Shaping an antibody against the NAD/NADP transhydrogenase alpha subunit

The surface we are looking at belongs to the NAD/NADP transhydrogenase alpha subunit. Our binder, an antibody Fv, covers a patch where two helices and the loop between them meet a strand and both ends of the target chain. Nothing here comes from an assay: the structures and the effects on binding are all a model's predictions.

Here is the target: MPAMNFIVCWPDGSKDICYSPSTAISNHLQTGHDYRVEEFVLLATRALDEASERVKAKFGYYCSSAMDQFAAITLKARQFSAEQTVIVESIHAAEA

And here is the starting antibody: VH: QITLKESGPTLVKPTQTLTLTCTVSGFSLTHYLVHWIRQPPGKALEWLGVILEPRRKRYNAAFMSRLTITKDNSKNQVVLTMNNMDPVDTATYYCARDMAYDGKFLYWGQGTLVTVSS VL: DIQMTQSPSSLSASVGDRVTITCKASQDIGDELAWYQQKPGKAPKLLIYDASTRATGVPDRFSGSGYGTDFTFTISSLQPEDIATYFCQQDYEIPFTFGQGTKLEIK

The predicted pose of the binder on its target:
């Protein structure tokens, strides 16, 4: 399973290139969909947690990259109200 | 462009300590794992170990007593240290990037042959 | 540790032949098996992962199948550039382990 990037456009027009260590993000988020900030954070959290559990199963440790991405999303989301809109612009394999 | 390159001594005497550095570019060590794998001449590849974080390391039990892997994310370096080298440790040493925390090795360094002899 | 046993250890075939190499795991590993090509003096190249998925850019003549303990790697029509050693690797659990390799030569 390849690692994934997903590009997030925040309510202020800023964009972040986010990382997931597995394809789980594609099962929880759709490109081009207008998410409420609150809903986006919930779905992204579920996807990153699923990815991190896979790492733990194989290596015995939770994935720090998934935890860091979750923390970054959570921190960024605090700049906006829960009902503002976030768009996932793309989800693709995180190869160079 | 994703690259990995092993550097260090190519000749080591028995009982000495081997130190190899893997220098990477085109990806972040905070997002991807780099493993150490070796191949004795004419033999199967042997997985040595991986570092996730400074205190989160997994080593092949066969080498665990002699092996240390460290990394510096800001220098893009992953360092293998193997103590008490023996002629049977003669091998080509590779660093390889994991695809997605799954033990699938899509990107490899060119490898460096380390010969252990008197 | 999971032992990976390949057969044959060496193989000679003609251009255009169908080539089959097998790999057996000492325990059930599901589909957690990869196939690599290694040419002399070069690093391994990942061809197949998850038993049957071709890595990006790998020609269609390379394929893999199997589940559990018995796995097969096939080159449907051998080409001159396919001279190499081929080996399997399990990624089900650490330590990740590799088959001893099959040296493929062209007659």

H: marks the heavy chain, L: marks the light chain, and residues without a prefix are the target's. Numbering runs sequentially along each chain. At the outset, residues from both antibody chains surround F59, heavy CDR2 lies against Y61, and L:E32 forms a salt bridge with K58. Each step is made on, and compared with, the parent sequence, meaning the best design so far.

We begin in heavy CDR1 with H:Y32F. The tyrosine rests against A3 and Y19 and hydrogen-bonds to the backbone of A94. Removing its hydroxyl is expected to enhance affinity, so this becomes the parent sequence. The phenylalanine keeps A3, leaves Y19 and lies along A94, E95 and A96. Around it, H:I2 meets E95, H:F27 meets A96, and H:R97 bonds to the E95 backbone. The plainer ring probably lets the target's C-terminal tail settle more closely.

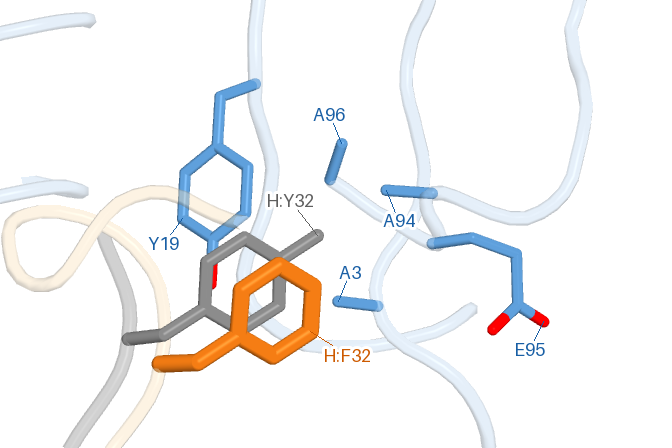
H:Y32F is shown with the old side chain in gray, the new one in orange, and target residues A3, Y19, A94, E95 and A96 in blue. Here and below, any dashes link polar atoms that lie close in one sampled model; some don't hold up in repeat predictions, and the text doesn't count them.

Next comes H:K57P in heavy CDR2, where the lysine only grazes Y61. The substitution is expected to reduce affinity, and we set it aside. Proline also just grazes Y61, but neighboring H:R56 loses its hydrogen bond to the Y62 backbone. Proline restricts backbone geometry, which may shift the loop unfavorably in this parent sequence.

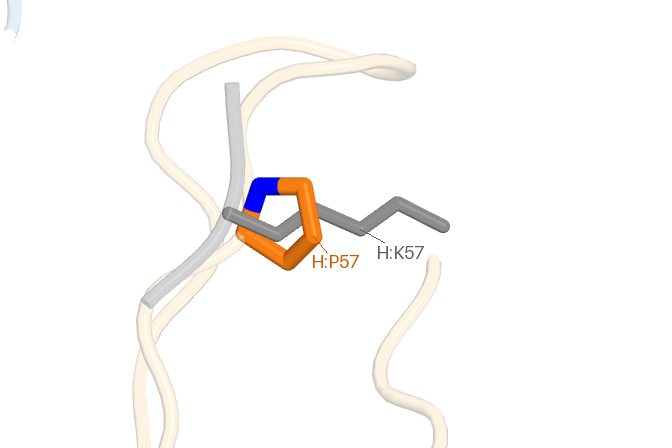
H:K57P is shown with no target residue close enough to draw.

One position along is H:R58K. This arginine lies against F59 and Y61 and donates a hydrogen bond to the F59 backbone. Predicted affinity is about the same, and the parent sequence stands. Lysine retains only the Y61 contact, which suggests that a long, positive side chain can serve without that particular bond.

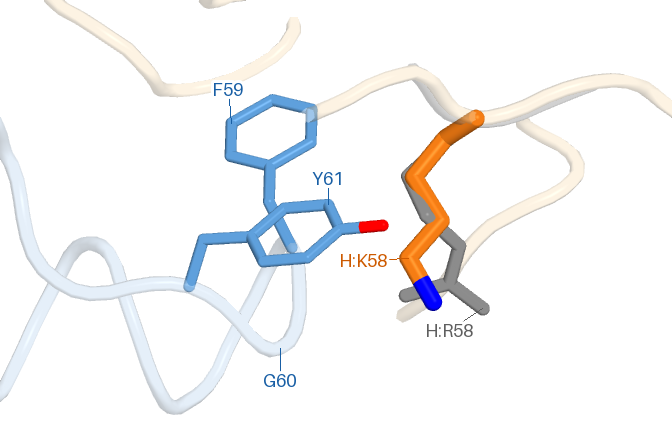
H:R58K appears beside target residues F59, G60 and Y61.

Now take H:R56L, replacing an arginine that leans on Y61 and bonds to the Y62 backbone. This is expected to reduce affinity sharply, so arginine stays. The antibody can no longer be placed reliably on the target, leaving us no new contacts to interpret.

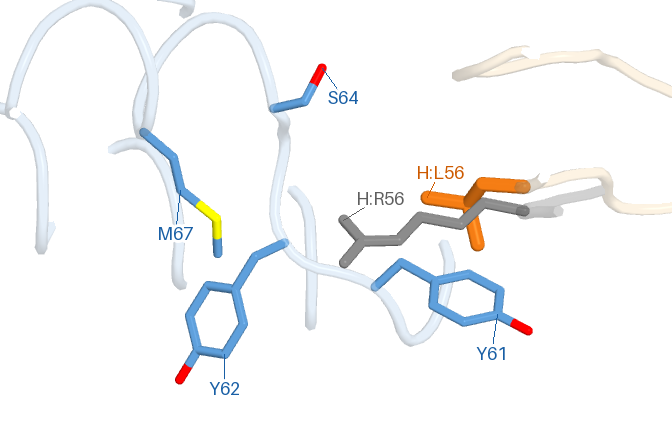
H:R56L appears with target residues Y61, Y62, S64 and M67.

Over in light CDR3, L:F96W enlarges a ring that touches K58 and F59. Expected affinity hardly moves, and we keep phenylalanine. Tryptophan holds both contacts, while L:D91 gains a salt bridge to K58 and H:I2 loses touch with E95. There seems to be room for either aromatic ring.

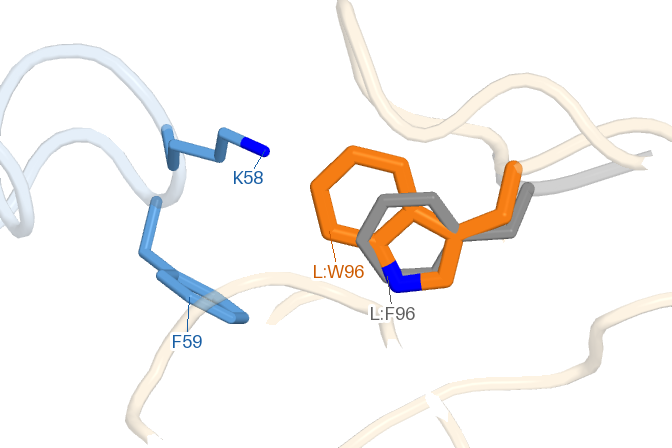
L:F96W is drawn with target residues K58 and F59.

Back in heavy CDR2, H:R55F replaces an arginine that scarcely reaches Y61. The step is expected to leave affinity essentially unchanged and is not carried forward. Phenylalanine makes equally little contact, so this side chain probably contributes little to the interface.

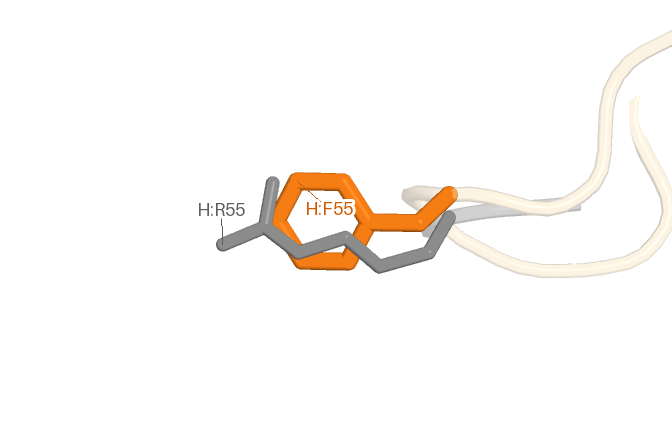
H:R55F is shown without target residues, none being near enough.

With H:R58L we return to the arginine that contacts F59 and Y61 and bonds to the F59 backbone. A large reduction in affinity is expected, and the substitution is dropped. No dependable model of the complex emerges. Since lysine is tolerated, leucine may lack the necessary reach, charge or both.

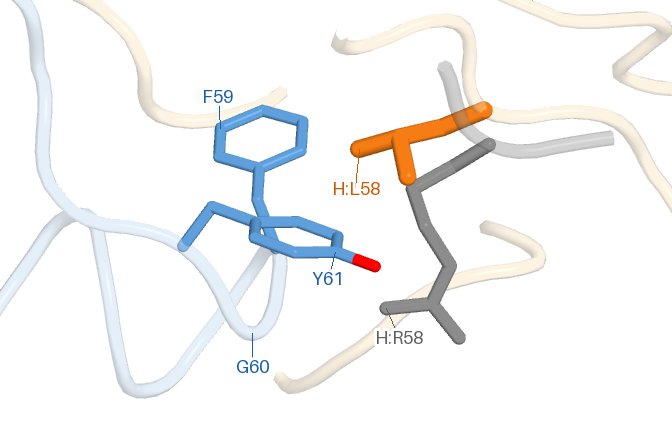
H:R58L is drawn with target residues F59, G60 and Y61.

The next step combines H:K57P+H:M99L+H:L106E+L:Y92D. Beforehand, H:K57 brushes Y61, H:M99 in heavy CDR3 rests on M1, H:L106 in that same loop has no consistent target contact, and L:Y92 in light CDR3 brushes K58. Together the substitutions are expected to enhance affinity, and all four enter the parent sequence.

The backbone of H:P57 now hydrogen-bonds to Y61, H:L99 stays on M1, and neither new acid makes steady contact. Elsewhere, H:S28 and H:H31 bond to the A96 backbone and H:D102 to the M1 backbone, although H:I2 and H:Y107 release E95 and H:A100 releases P2. A better hold on both target termini may explain the gain, but we cannot credit any single substitution. Notice that the proline, unfavorable alone, is accommodated in this company.

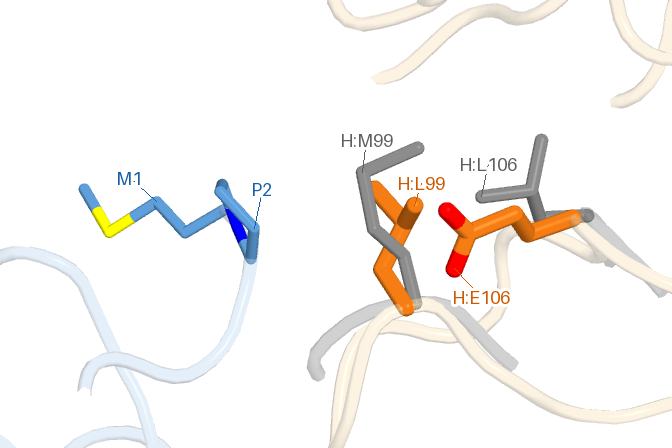
H:M99L and H:L106E are shown with target residues M1 and P2.

Another combination follows, H:H31L+H:L52Y+H:R97F+L:D50P. Here H:H31 engages Y19 and the A96 backbone, H:L52 sits against F59 and Y61, H:R97 bonds to the E95 backbone, and L:D50 in light CDR2 skims M1. The set is expected to reduce affinity greatly, and none of it is kept. The complex cannot be modelled with confidence. Lost hydrogen bonds, crowding near F59 and a distorted loop are all plausible, and this step cannot separate them.

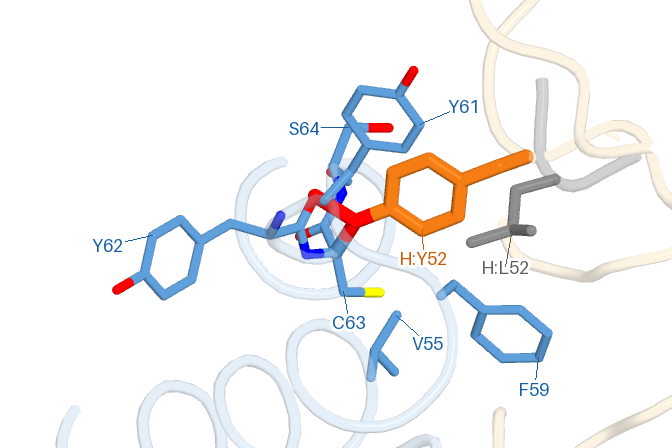
H:L52Y is shown among target residues V55, F59, Y61, Y62, C63 and S64.

Consider H:R56I, at an arginine whose contact in the current parent sequence is with Y61. The prediction is a steep reduction in affinity, so we retain arginine. Isoleucine still touches Y61, but its neighbors rearrange: H:E53 takes up Y61, H:P57 and H:R58 let go of it, and H:R58 bonds to the G60 backbone. H:H31 also loses A96. Taken with the leucine result, this suggests that shorter, branched hydrocarbons cannot support the loop as arginine does.

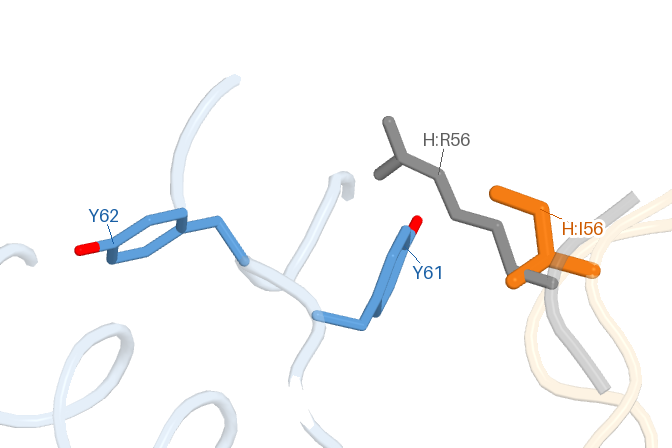
H:R56I appears beside target residues Y61 and Y62.

In the same loop, H:E53S shortens a glutamate that touches and hydrogen-bonds to S64. Affinity is expected to hold roughly steady, and the parent sequence is unchanged. Serine makes no lasting target contact, so the bond to S64 appears dispensable.

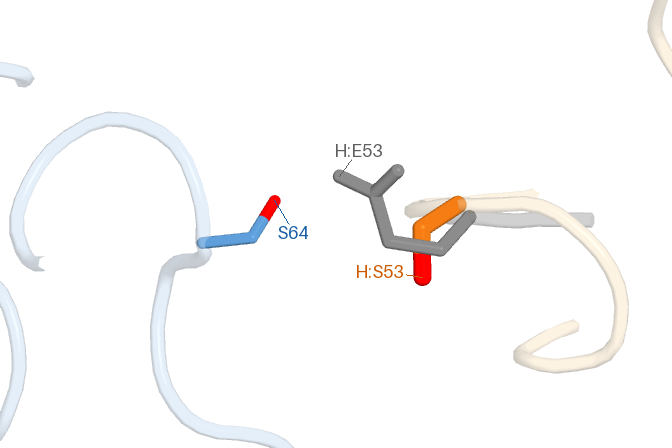
H:E53S is drawn with target residue S64.

Then H:R58M puts a flexible, neutral chain in place of the arginine lying on F59 and Y61 and bonding to the F59 backbone. It is expected to reduce affinity substantially and is discarded. Methionine touches both rings but lacks the hydrogen bond. Although H:A100 regains P2, the links from H:P57 to Y61, H:H31 to A96 and H:F32 to A3 disappear. With lysine tolerated and both neutral replacements costly, positive charge looks like the important property.

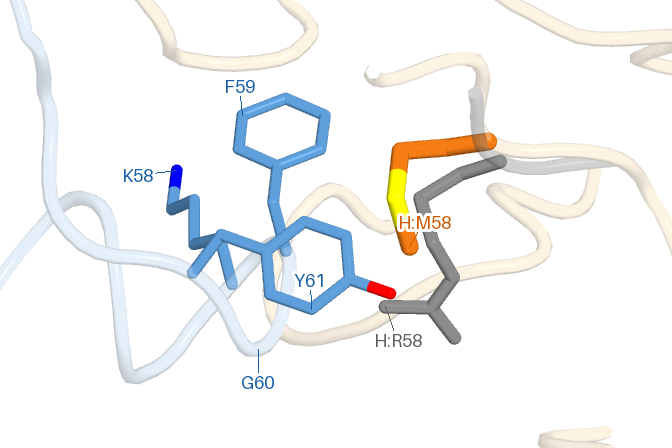
H:R58M appears with target residues K58, F59, G60 and Y61.

In heavy CDR1, H:H31G removes a side chain that lies on Y19 and bonds to the A96 backbone, at a position whose own backbone bonds to Y19. Expected affinity is much reduced, and histidine stays. The antibody's placement becomes uncertain, so we can only infer that losing the ring's contacts, or loosening the loop, is responsible.

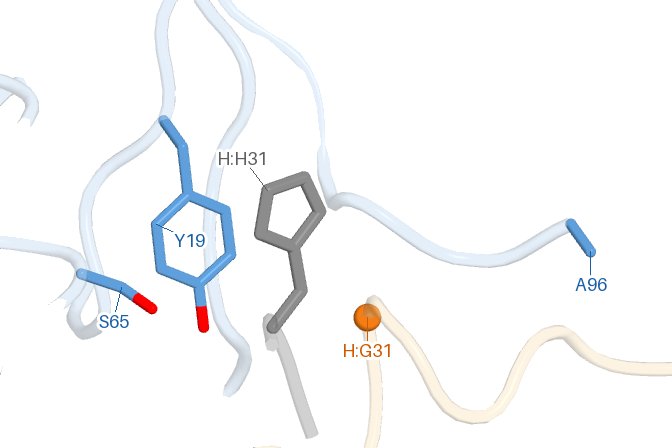
H:H31G is shown with target residues Y19, S65 and A96.

In heavy CDR3, H:A100G trims an alanine that rests against A3. This step is expected to enhance affinity and gives us a new parent sequence. Glycine hardly touches A3, and H:F32 loses that contact too. However, H:L99 moves from M1 to P2, the framework residue L:Y49 joins it there, and L:D50 bonds to the M1 backbone. Extra room or backbone freedom may let the target's N-terminus settle against the light chain.

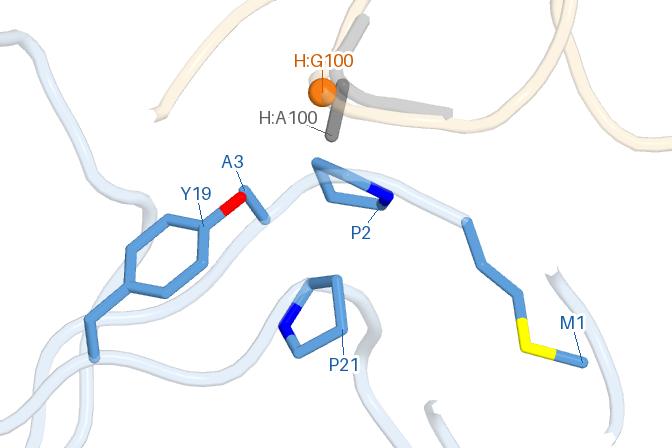
H:A100G is drawn among target residues M1, P2, A3, Y19 and P21.

We turn to H:L33F, at a heavy CDR1 leucine in contact with F59. The model predicts strongly reduced affinity, so leucine remains. Phenylalanine still meets F59, and new links form from H:R56 to the Y62 backbone and from H:Y101 to Y19. Against that, H:D102 loses its salt bridge to K58, H:P57 its bond to Y61, and L:Y49 its contact with P2. The larger ring probably pushes the surrounding interface out of register.

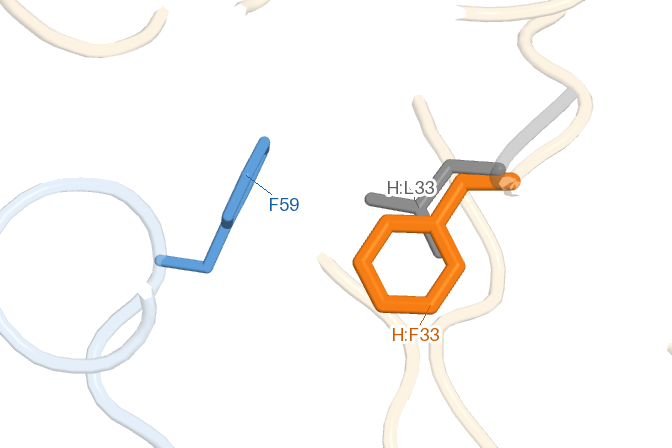
H:L33F appears next to target residue F59.

H:L99I changes the branching of a leucine that sits on P2 and shares a backbone hydrogen bond with A3. No appreciable change in affinity is expected, and we stay with leucine. Isoleucine preserves both interactions and adds M1, while H:E53 gains packing against S64 and L:Y49 leaves P2. These exchanges may simply cancel.

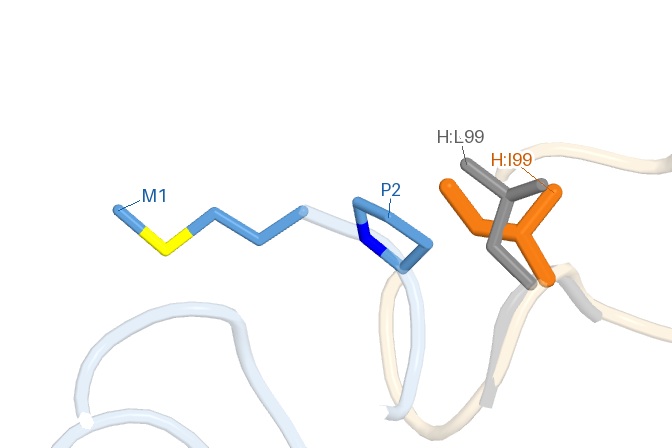
H:L99I is shown with target residues M1 and P2.

H:E53L revisits the glutamate that hydrogen-bonds to S64. It is expected to reduce affinity and is not adopted. Leucine makes only glancing contact with S64. Serine gives up the same bond without penalty in the earlier parent sequence, so the likelier problem is a bulky, nonpolar group in a polar spot.

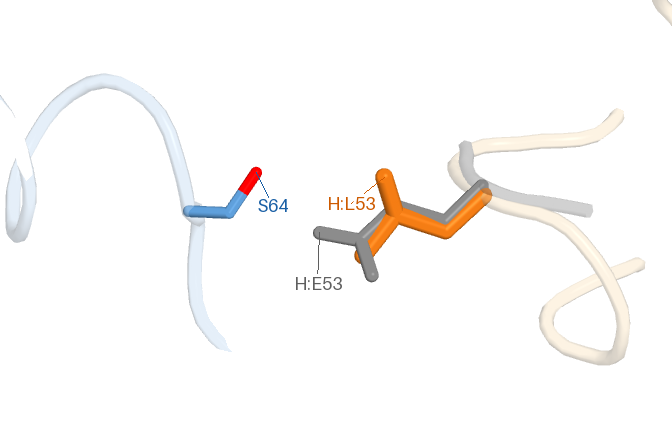
H:E53L appears beside target residue S64.

Now H:D102S, in heavy CDR3. The aspartate forms salt bridges with R54 and K58, touches M1 and bonds to its backbone, and also bonds to K58 through its own backbone. Affinity is expected to be greatly reduced, so aspartate is kept. Of those interactions, serine retains only the backbone bond to K58. H:Y101 gains contact with F59, and H:K104 no longer sits near the like-charged R54, but these apparently cannot replace a carboxylate tying the helix and N-terminus together.

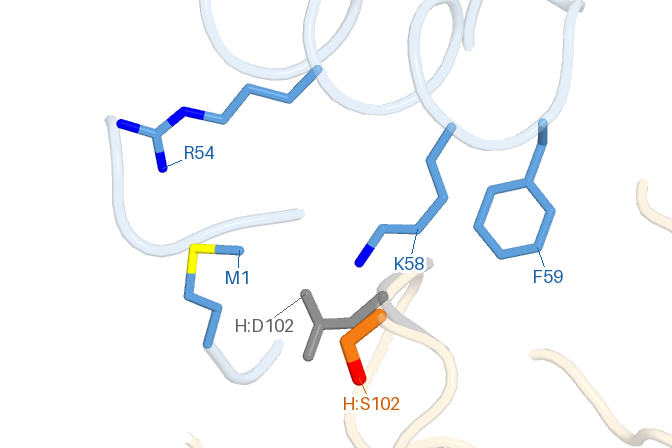
H:D102S is drawn with target residues M1, R54, K58 and F59.

The best design overall therefore carries H:Y32F+H:K57P+H:M99L+H:A100G+H:L106E+L:Y92D. Together these are expected to enhance affinity greatly over the start, and the interface is modelled with confidence.

Its sequence is: VH: QITLKESGPTLVKPTQTLTLTCTVSGFSLTHFLVHWIRQPPGKALEWLGVILEPRRPRYNAAFMSRLTITKDNSKNQVVLTMNNMDPVDTATYYCARDLGYDGKFEYWGQGTLVTVSS VL: DIQMTQSPSSLSASVGDRVTITCKASQDIGDELAWYQQKPGKAPKLLIYDASTRATGVPDRFSGSGYGTDFTFTISSLQPEDIATYFCQQDDEIPFTFGQGTKLEIK

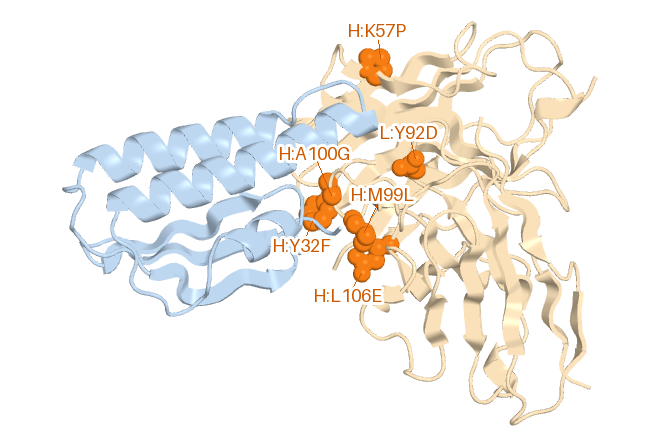
The whole final complex has the target in pale blue, the binder in pale orange, and side chains that differ from the start as orange spheres.

So what does this target want from a binder? Around F59, the predictions favor a close-fitting, largely hydrophobic pocket made from H:L33, H:H35, H:V50, H:L52, L:I94 and L:F96. Beside Y61 they favor long, positive side chains, with arginine at H:56 and arginine or lysine at H:58. The basic pair R54 and K58 is best met by acids, notably H:D102, supported by L:E32 and L:D91.

The target's termini are where the predicted gains seem to arise. For the C-terminus, the model prefers phenylalanine at H:32 and histidine at H:31, which also reaches Y19. For the N-terminus, it prefers glycine at H:100 beside leucine or isoleucine at H:99.

There is some latitude at H:55, for tryptophan at L:96 and for serine at H:53. The predictions argue against aliphatic replacements at H:53, H:56 and H:58, a larger ring at H:33, stripping the side chain from H:31, and giving up the negative charge at H:102.